# Shaping a nanobody against SarZ

The target was the HTH-type transcriptional regulator SarZ: MNNSILDGQLCFSLYSVSNALTRQYRPFLKEFDLTYPQFVVLLALYDQDNISLKELGEKTLFDSGTLTPLVQKLEAKEFLNRVSIAEDERVKKVILTDKARELKDQILDIPNQMRCSMRMSDEELATLKQLSKNLLQDL

The starting binder was a nanobody of 114 residues: QVQLQESGGGLVQAGGSLRLSCAASGSVSSDAYMGWYRQAPGKQREFVAISKGDNTNYAGSVKGRFTISRDNAKNTVYLQMNSLEPEDTAVYYCNVGQSDNAYWGQGTQVTVSA

Computed backbone of the complex, before any changes:
Amino acid sequence: MNNSILDGQLCFSLYSVSNALTRQYRPFLKEFDLTYPQFVVLLALYDQDNISLKELGEKTLFDSGTLTPLVQKLEAKEFLNRVSIAEDERVKKVILTDKARELKDQILDIPNQMRCSMRMSDEELATLKQLSKNLLQDL
Amino acid sequence: QVQLQESGGGLVQAGGSLRLSCAASGSVSSDAYMGWYRQAPGKQREFVAISKGDNTNYAGSVKGRFTISRDNAKNTVYLQMNSLEPEDTAVYYCNVGQSDNAYWGQGTQVTVSA
Repeated sequence: MNNSILDGQLCFSLYSVSNALTRQYRPFLKEFDLTYPQFVVLLALYDQDNISLKELGEKTLFDSGTLTPLVQKLEAKEFLNRVSIAEDERVKKVILTDKARELKDQILDIPNQMRCSMRMSDEELATLKQLSKNLLQDL
Repeated sequence: QVQLQESGGGLVQAGGSLRLSCAASGSVSSDAYMGWYRQAPGKQREFVAISKGDNTNYAGSVKGRFTISRDNAKNTVYLQMNSLEPEDTAVYYCNVGQSDNAYWGQGTQVTVSA
């Protein structure tokens, strides 16, 4: 038997790819004092600022138990503020700070820098992205 | 621990060429990210070009004009800059990324006159 049980498992393949890809971001993200999940939250806010935590959860696909600590950490790092709507303290908007806006172009360019870590062609990556989206819909 | 020293900057007329070099001292993996960034006056530092192994990538504004190359035996990365434009005027920084760390050089000035 030349194959391990792990090599035959799709779940291990996806898990390993996610972990390996996340590790490749570390030298780029360390310059901004960001973790990969915090980076994902910022990407969503760069796309659309001044949104609720619910809307942010929908964009990032993080549940509230994951998202709230991420937002708290980013607020403590001065990347964003949570702002209450005047009449309804249950509704908070997440708004980028000047610090985050000044860093936008640098942070948005990290995925472009990361492209060189992947030997696959643009066409192969597009296919992988589509297959991953299809799988995610079933789950 | 990695120390980086850029060279090759200078003054050039629009349409001209320059070649930047960056020598790394210390332990640099052959699979490390090595790249070039630039910062124009009053602007944020921006990505120019990067390599990892045999793979390269470029900022859209320099693609086709700039070429990154790398000599792992000498721990040196190069940036060949052709068809230079005044908008390319900036301090150019060498960068190495490996493990969880990024290392930066002191920068070399490139000035492109109209």

The site on SarZ brought together a helical stretch from Gln24 to Glu31, another from Glu102 to Ser117, and the loop carrying Met118 and Arg119. All structures and outcomes here came from computation, and none was measured.

Every edit was made in the nanobody, numbered sequentially along its chain rather than by an antibody scheme. Each design was built on, and compared with, the best one so far, called the template. The starting nanobody had no reliable predicted placement on SarZ.

## The CDR2 side of the interface

The first design carried Asn57Asp/Gly97Asp, in CDR2 and CDR3, where no starting contacts could be assigned. It underperformed in silico. The placement stayed uncertain, so contacts offered no explanation.

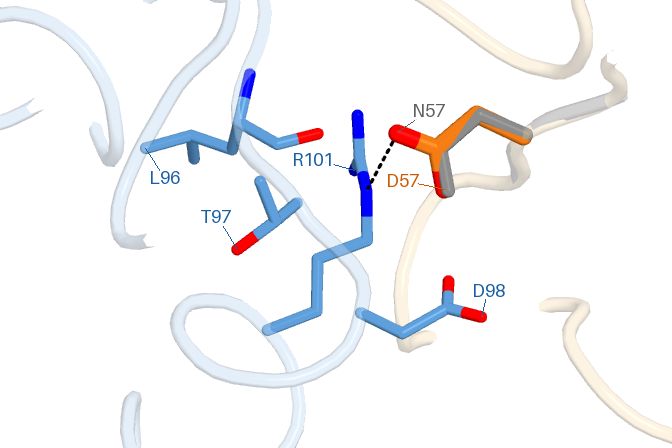
Asn57Asp near SarZ Leu96, Thr97, Asp98 and Arg101, with the old binder laid onto the new pose; old side chains are gray, new ones orange and target residues blue. Only one of the repeated predictions is pictured each time, with dashes for its possible hydrogen bonds; a bond that most other predictions lack is treated as absent in the text.

Next came Ser51Tyr/Asp54Gly, both in CDR2 and again without known partners. The calculation made little distinction between this design and the template. The nanobody still had no settled position, and the edits were dropped.

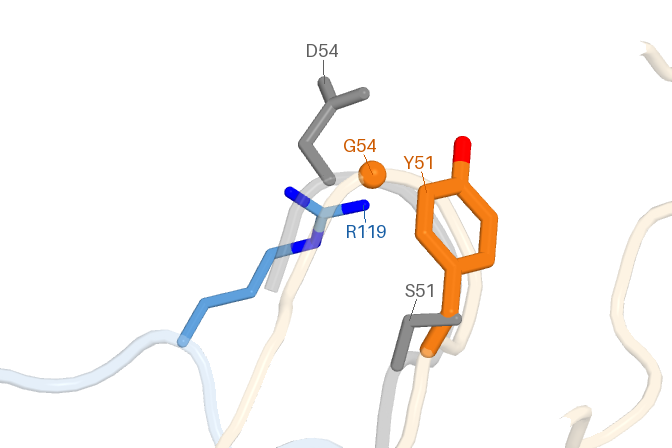
Ser51Tyr/Asp54Gly, with SarZ Arg119.

Asn55Met replaced a short polar CDR2 residue, also without assigned contacts. This design was favored by the calculation and became the template. A defined complex emerged, with Met55 resting against SarZ Cys116 and Arg119. A flexible, nonpolar methionine plausibly suited both the cysteine and the hydrocarbon stem of the arginine.

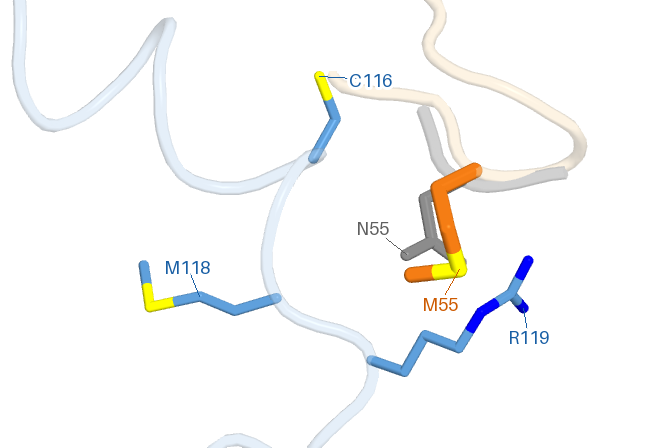
Asn55Met beside SarZ Cys116, Met118 and Arg119.

Asn57Asp was then tried alone. In the template, Asn57 hydrogen-bonded to the backbone of SarZ Asn112. The edit was expected to reduce affinity sharply, and the model could no longer place the nanobody reliably. Aspartate keeps asparagine's shape but cannot donate a hydrogen bond, which may be what that backbone required.

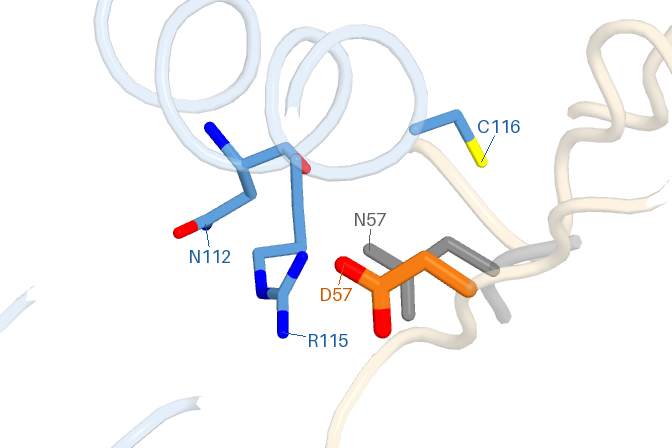
Asn57Asp beside SarZ Asn112, Arg115 and Cys116.

## CDR1 and CDR3 along the Pro27 helix

Asp100Asn altered a CDR3 residue that lay against SarZ Arg26 and formed a salt bridge with it. The design underperformed badly in silico, leaving no dependable complex. Asparagine apparently surrendered the charge attraction while offering nothing in exchange.

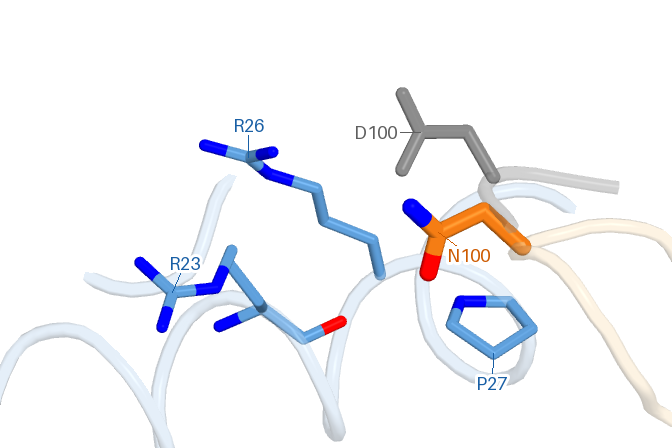
Asp100Asn near SarZ Arg23, Arg26 and Pro27.

Tyr33Phe/Ala102Pro changed both loops. Tyr33, in CDR1, hydrogen-bonded to SarZ Gln24 and packed against Pro27, Phe28, Cys116 and Ser117, while Ala102, in CDR3, only grazed Pro27. The pair outperformed the template in silico and was carried forward. Phe33 gave up the hydrogen bond and the Pro27 contact but packed against the target's Gln24, Phe28, Cys116 and Ser117. Pro102 lay against its Pro27, Lys30 and Glu31. Broader contact and a stiffer CDR3 may have helped, though neither edit was tested alone.

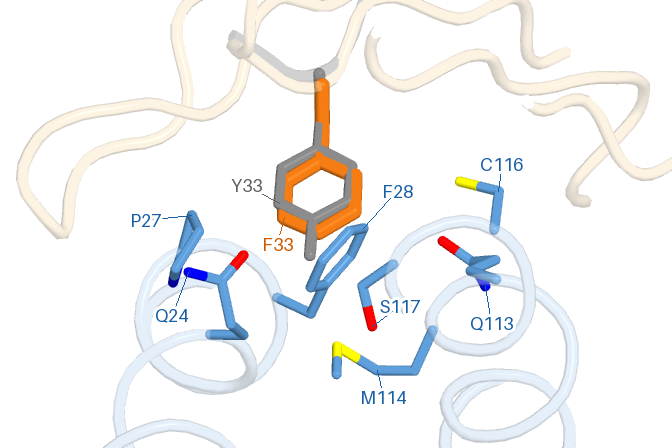
Tyr33Phe among SarZ Gln24, Pro27, Phe28, Cys116 and Ser117.

Phe33Ile/Pro102Val put branched aliphatic side chains at those same two packing positions. The calculation strongly disfavored it. Ile33 reached only SarZ Phe28, and Val102 only Pro27, although the binder's Lys52 gained a hydrogen bond to the target's Gln24. Being hydrophobic seemed insufficient without the shape to cover the surface.

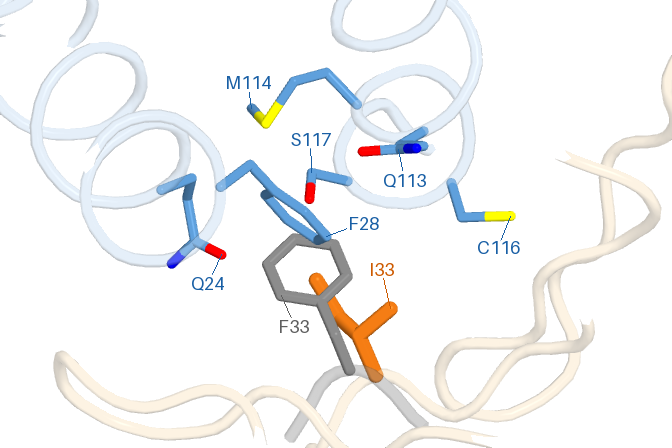
Phe33Ile among SarZ Gln24, Phe28, Cys116 and Ser117.

In Gln98Val/Asn101Gln, the first CDR3 residue had only brushed SarZ Pro27, and the second had hydrogen-bonded to Lys30. Predicted affinity fell steeply, and the docking became uncertain. A longer amide might have overshot the lysine, but valine could also have disturbed the loop.

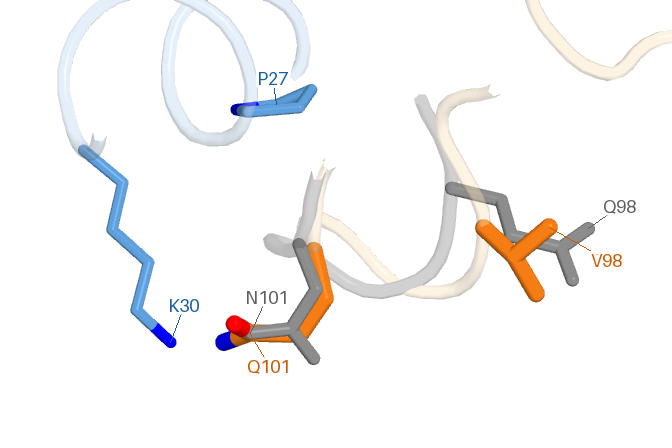
Gln98Val/Asn101Gln overlaid on the template's pose, with SarZ Pro27 and Lys30.

## The CDR2 patch and the CDR3 rim

Ile50Asp/Asp54Asn edited two CDR2 residues. Ile50 nestled against SarZ Phe28, Gln113 and Cys116, and Asp54 formed a salt bridge with Arg119. The design fell far behind the template in silico and had no credible placement. Burying a carboxylate in a largely nonpolar patch and neutralizing a salt bridge were both plausible costs.

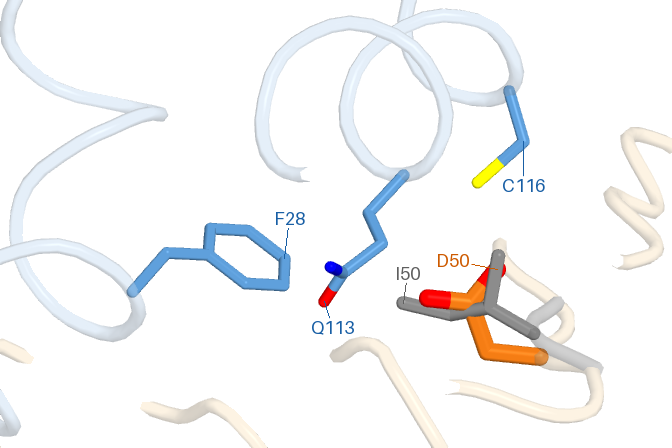
Ile50Asp overlaid on the template's pose, with SarZ Phe28, Gln113 and Cys116.

Met55Gln/Asp100Tyr changed the methionine lying on SarZ Cys116 and Arg119, along with the aspartate paired with Arg26. It was heavily disfavored by the calculation, and no trustworthy complex remained. Glutamine is about as long as methionine but polar, and tyrosine lacks aspartate's charge; this design alone could not separate the two effects.

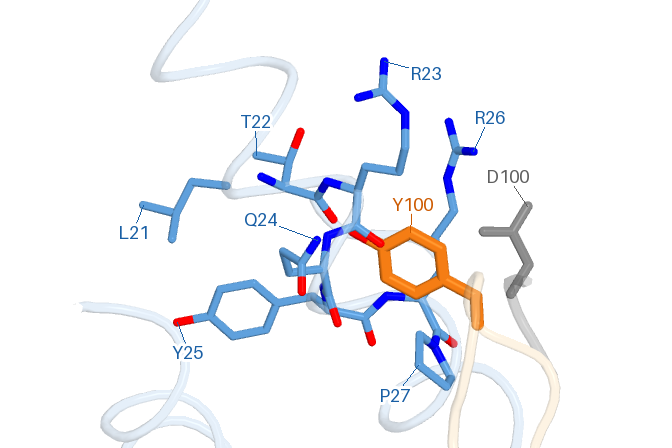
Asp100Tyr overlaid on the template's pose, near SarZ Arg23, Arg26 and Pro27.

Met55Phe/Thr56Pro replaced the same methionine and its neighbor, which made only glancing contact with SarZ Cys116. A large loss of affinity was predicted, with the nanobody's position unresolved. A rigid ring may have fitted less well than methionine, or proline may have bent CDR2 out of shape.

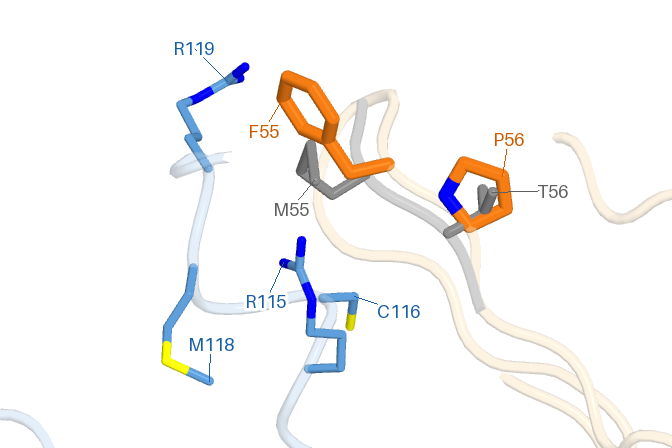
Met55Phe/Thr56Pro overlaid on the template's pose, near SarZ Arg115, Cys116 and Arg119.

Asn101Tyr changed only the hydrogen-bond partner of SarZ Lys30. It underperformed by a wide margin in silico and yielded no reliable complex. Together with the earlier glutamine design, this suggested that the position suited a short polar side chain.

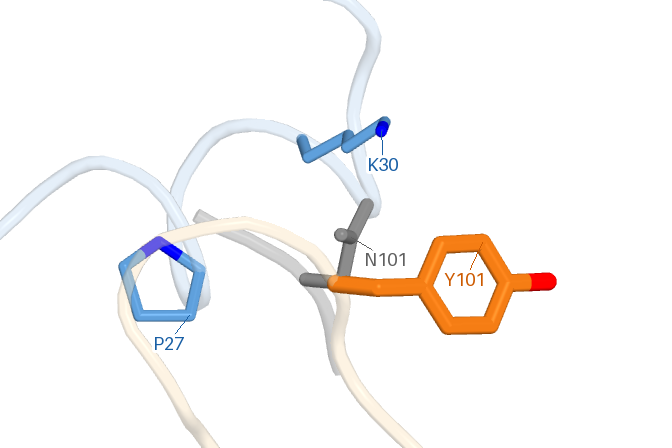
Asn101Tyr overlaid on the template's pose, with SarZ Pro27 and Lys30.

Asp100Tyr was then made alone, at the salt bridge with SarZ Arg26. Expected affinity was essentially unchanged, and the template stayed. Tyr100 packed against Arg26 without a salt bridge, while the binder's framework Gln44 lost its packing on the target's Gln106. An aromatic ring can lie along an arginine, perhaps supplying the compensation that asparagine could not. This also pointed to Met55Gln as the likelier liability in the earlier pair.

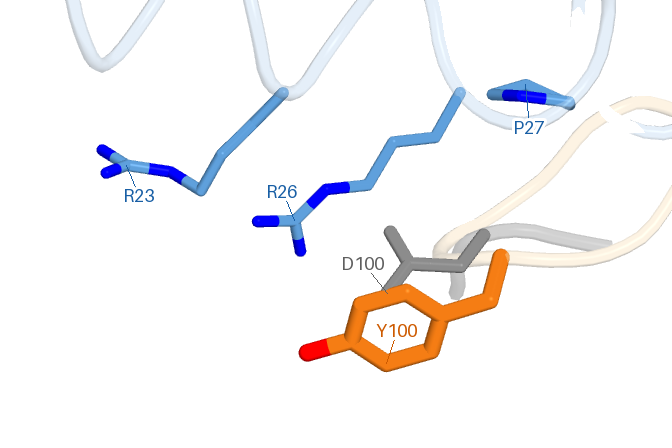
Asp100Tyr near SarZ Arg23, Arg26 and Pro27.

Gly97Asp added a side chain where CDR3 just skimmed SarZ Pro27. The calculation disfavored it strongly and found no secure placement. A carboxylate may have been poorly accommodated beside the target's nonpolar Pro27 and Phe28.

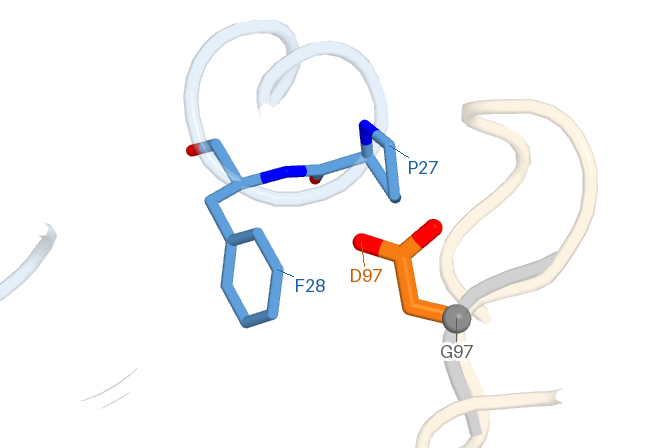
Gly97Asp overlaid on the template's pose, with SarZ Pro27 and Phe28.

Asn57Leu/Asp100Tyr altered the residues engaging the backbone of SarZ Asn112 and the side chain of Arg26, respectively. This design greatly underperformed in silico and could not be docked with confidence. Since the tyrosine alone had been tolerated, suspicion fell on leucine, which, like aspartate, has no side-chain hydrogen-bond donor.

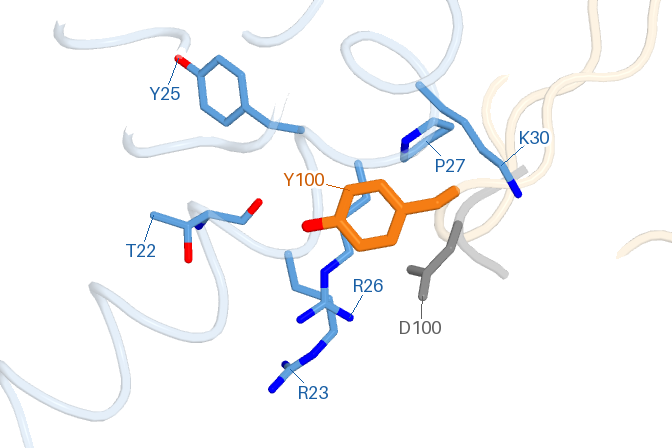
Asp100Tyr overlaid on the template's pose, near SarZ Arg23, Arg26, Pro27 and Lys30.

Thr56Gly/Asp100Ile edited the light contact with SarZ Cys116 and, once more, the partner of Arg26. It was expected to reduce affinity substantially, and the complex lost definition. Isoleucine offered the arginine neither a charge nor an aromatic face, though glycine might also have loosened CDR2.

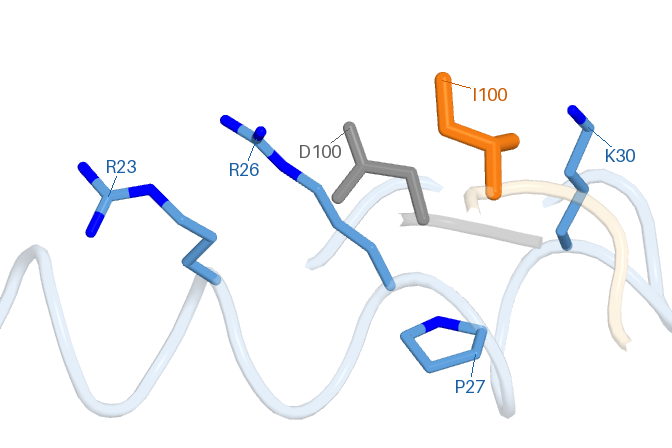
Asp100Ile overlaid on the template's pose, near SarZ Arg23, Arg26, Pro27 and Lys30.

## The surface around Pro27 and Phe28

Gly97Lys/Ser99Gly changed two CDR3 residues. Gly97 lightly touched SarZ Pro27, and Ser99 had no consistent partner. The design was expected to enhance affinity greatly and became the template. Lys97 packed against the target's Pro27 and Phe28, and Gly99 grazed Pro27. Meanwhile, the binder's Asp100 lost its packing on Arg26 but kept the salt bridge, and Pro102 lost contact with Lys30. Lysine's long hydrocarbon stem probably covered surface that glycine left bare, and the new glycine may have let the loop adjust. Their separate contributions remained unknown.

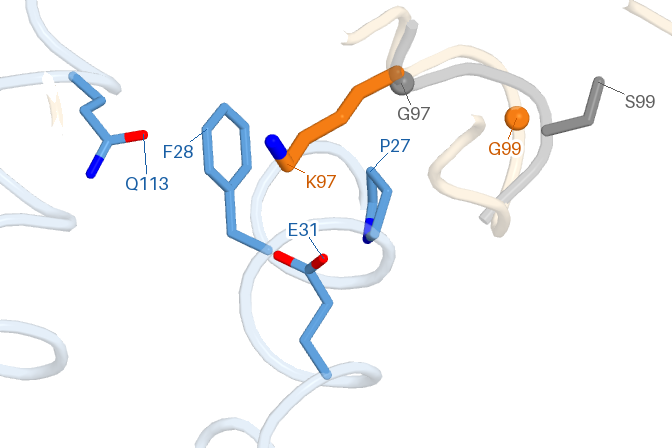
Gly97Lys/Ser99Gly near SarZ Pro27, Phe28, Glu31 and Gln113.

Phe33Lys/Lys97Arg replaced the ring lying against SarZ Phe28, Cys116 and Ser117, and the lysine on Pro27 and Phe28. The calculation strongly preferred the template, and the new design had no convincing placement. Exchanging a central aromatic ring for a charge seemed the likelier problem, but arginine's bulkier tip could have contributed.

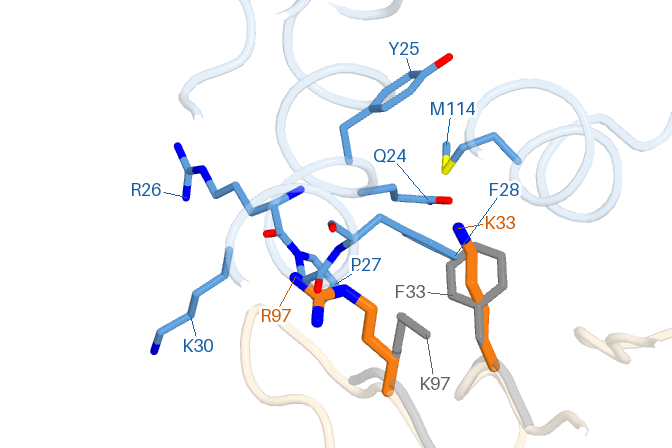
Phe33Lys/Lys97Arg overlaid on the template's pose, near SarZ Gln24, Pro27, Phe28 and Lys30.

## What SarZ wanted from a binder

The best design overall carried Tyr33Phe/Asn55Met/Gly97Lys/Ser99Gly/Ala102Pro: QVQLQESGGGLVQAGGSLRLSCAASGSVSSDAFMGWYRQAPGKQREFVAISKGDMTNYAGSVKGRFTISRDNAKNTVYLQMNSLEPEDTAVYYCNVKQGDNPYWGQGTQVTVSA

It far outperformed the starting nanobody in silico and had a confidently predicted interface.

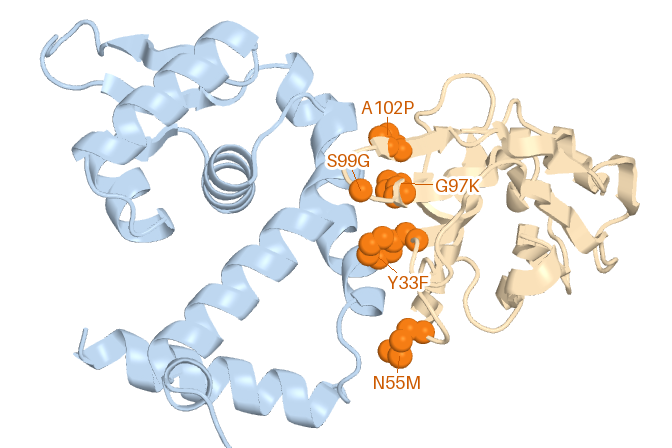
The final complex, with SarZ pale blue, the nanobody pale orange and side chains that differ from the start as orange spheres.

The predictions favored close packing over the target's Pro27, Phe28 and Cys116. On the binder, that meant an aromatic ring at 33, nonpolar isoleucine at 50 and flexible methionine at 55, with Lys52 lying against SarZ Cys116 and Ser117. In CDR3, it meant long-stemmed lysine at 97, accompanied by glycine at 99, and proline at 102.

Around that center, the calculations favored short amides at binder positions 57 and 101, hydrogen-bonding to SarZ Asn112 and Lys30. Binder Asp54 paired with the target's Arg119, and either aspartate or tyrosine at 100 suited its Arg26. The framework also took part, though it was never edited: Tyr37 engaged SarZ Gln113, Gln44 met Glu102 and Gln106, Phe47 lay on Asp109 and Gln113, and Trp104 contacted Glu31.

The predictions argued most directly against aspartate at binder positions 57 and 97, asparagine at 100 and tyrosine at 101. With less certainty, because those edits came in pairs, they also argued against charge at 33 or 50, branched aliphatic replacements at 33 and 102, and giving up Met55.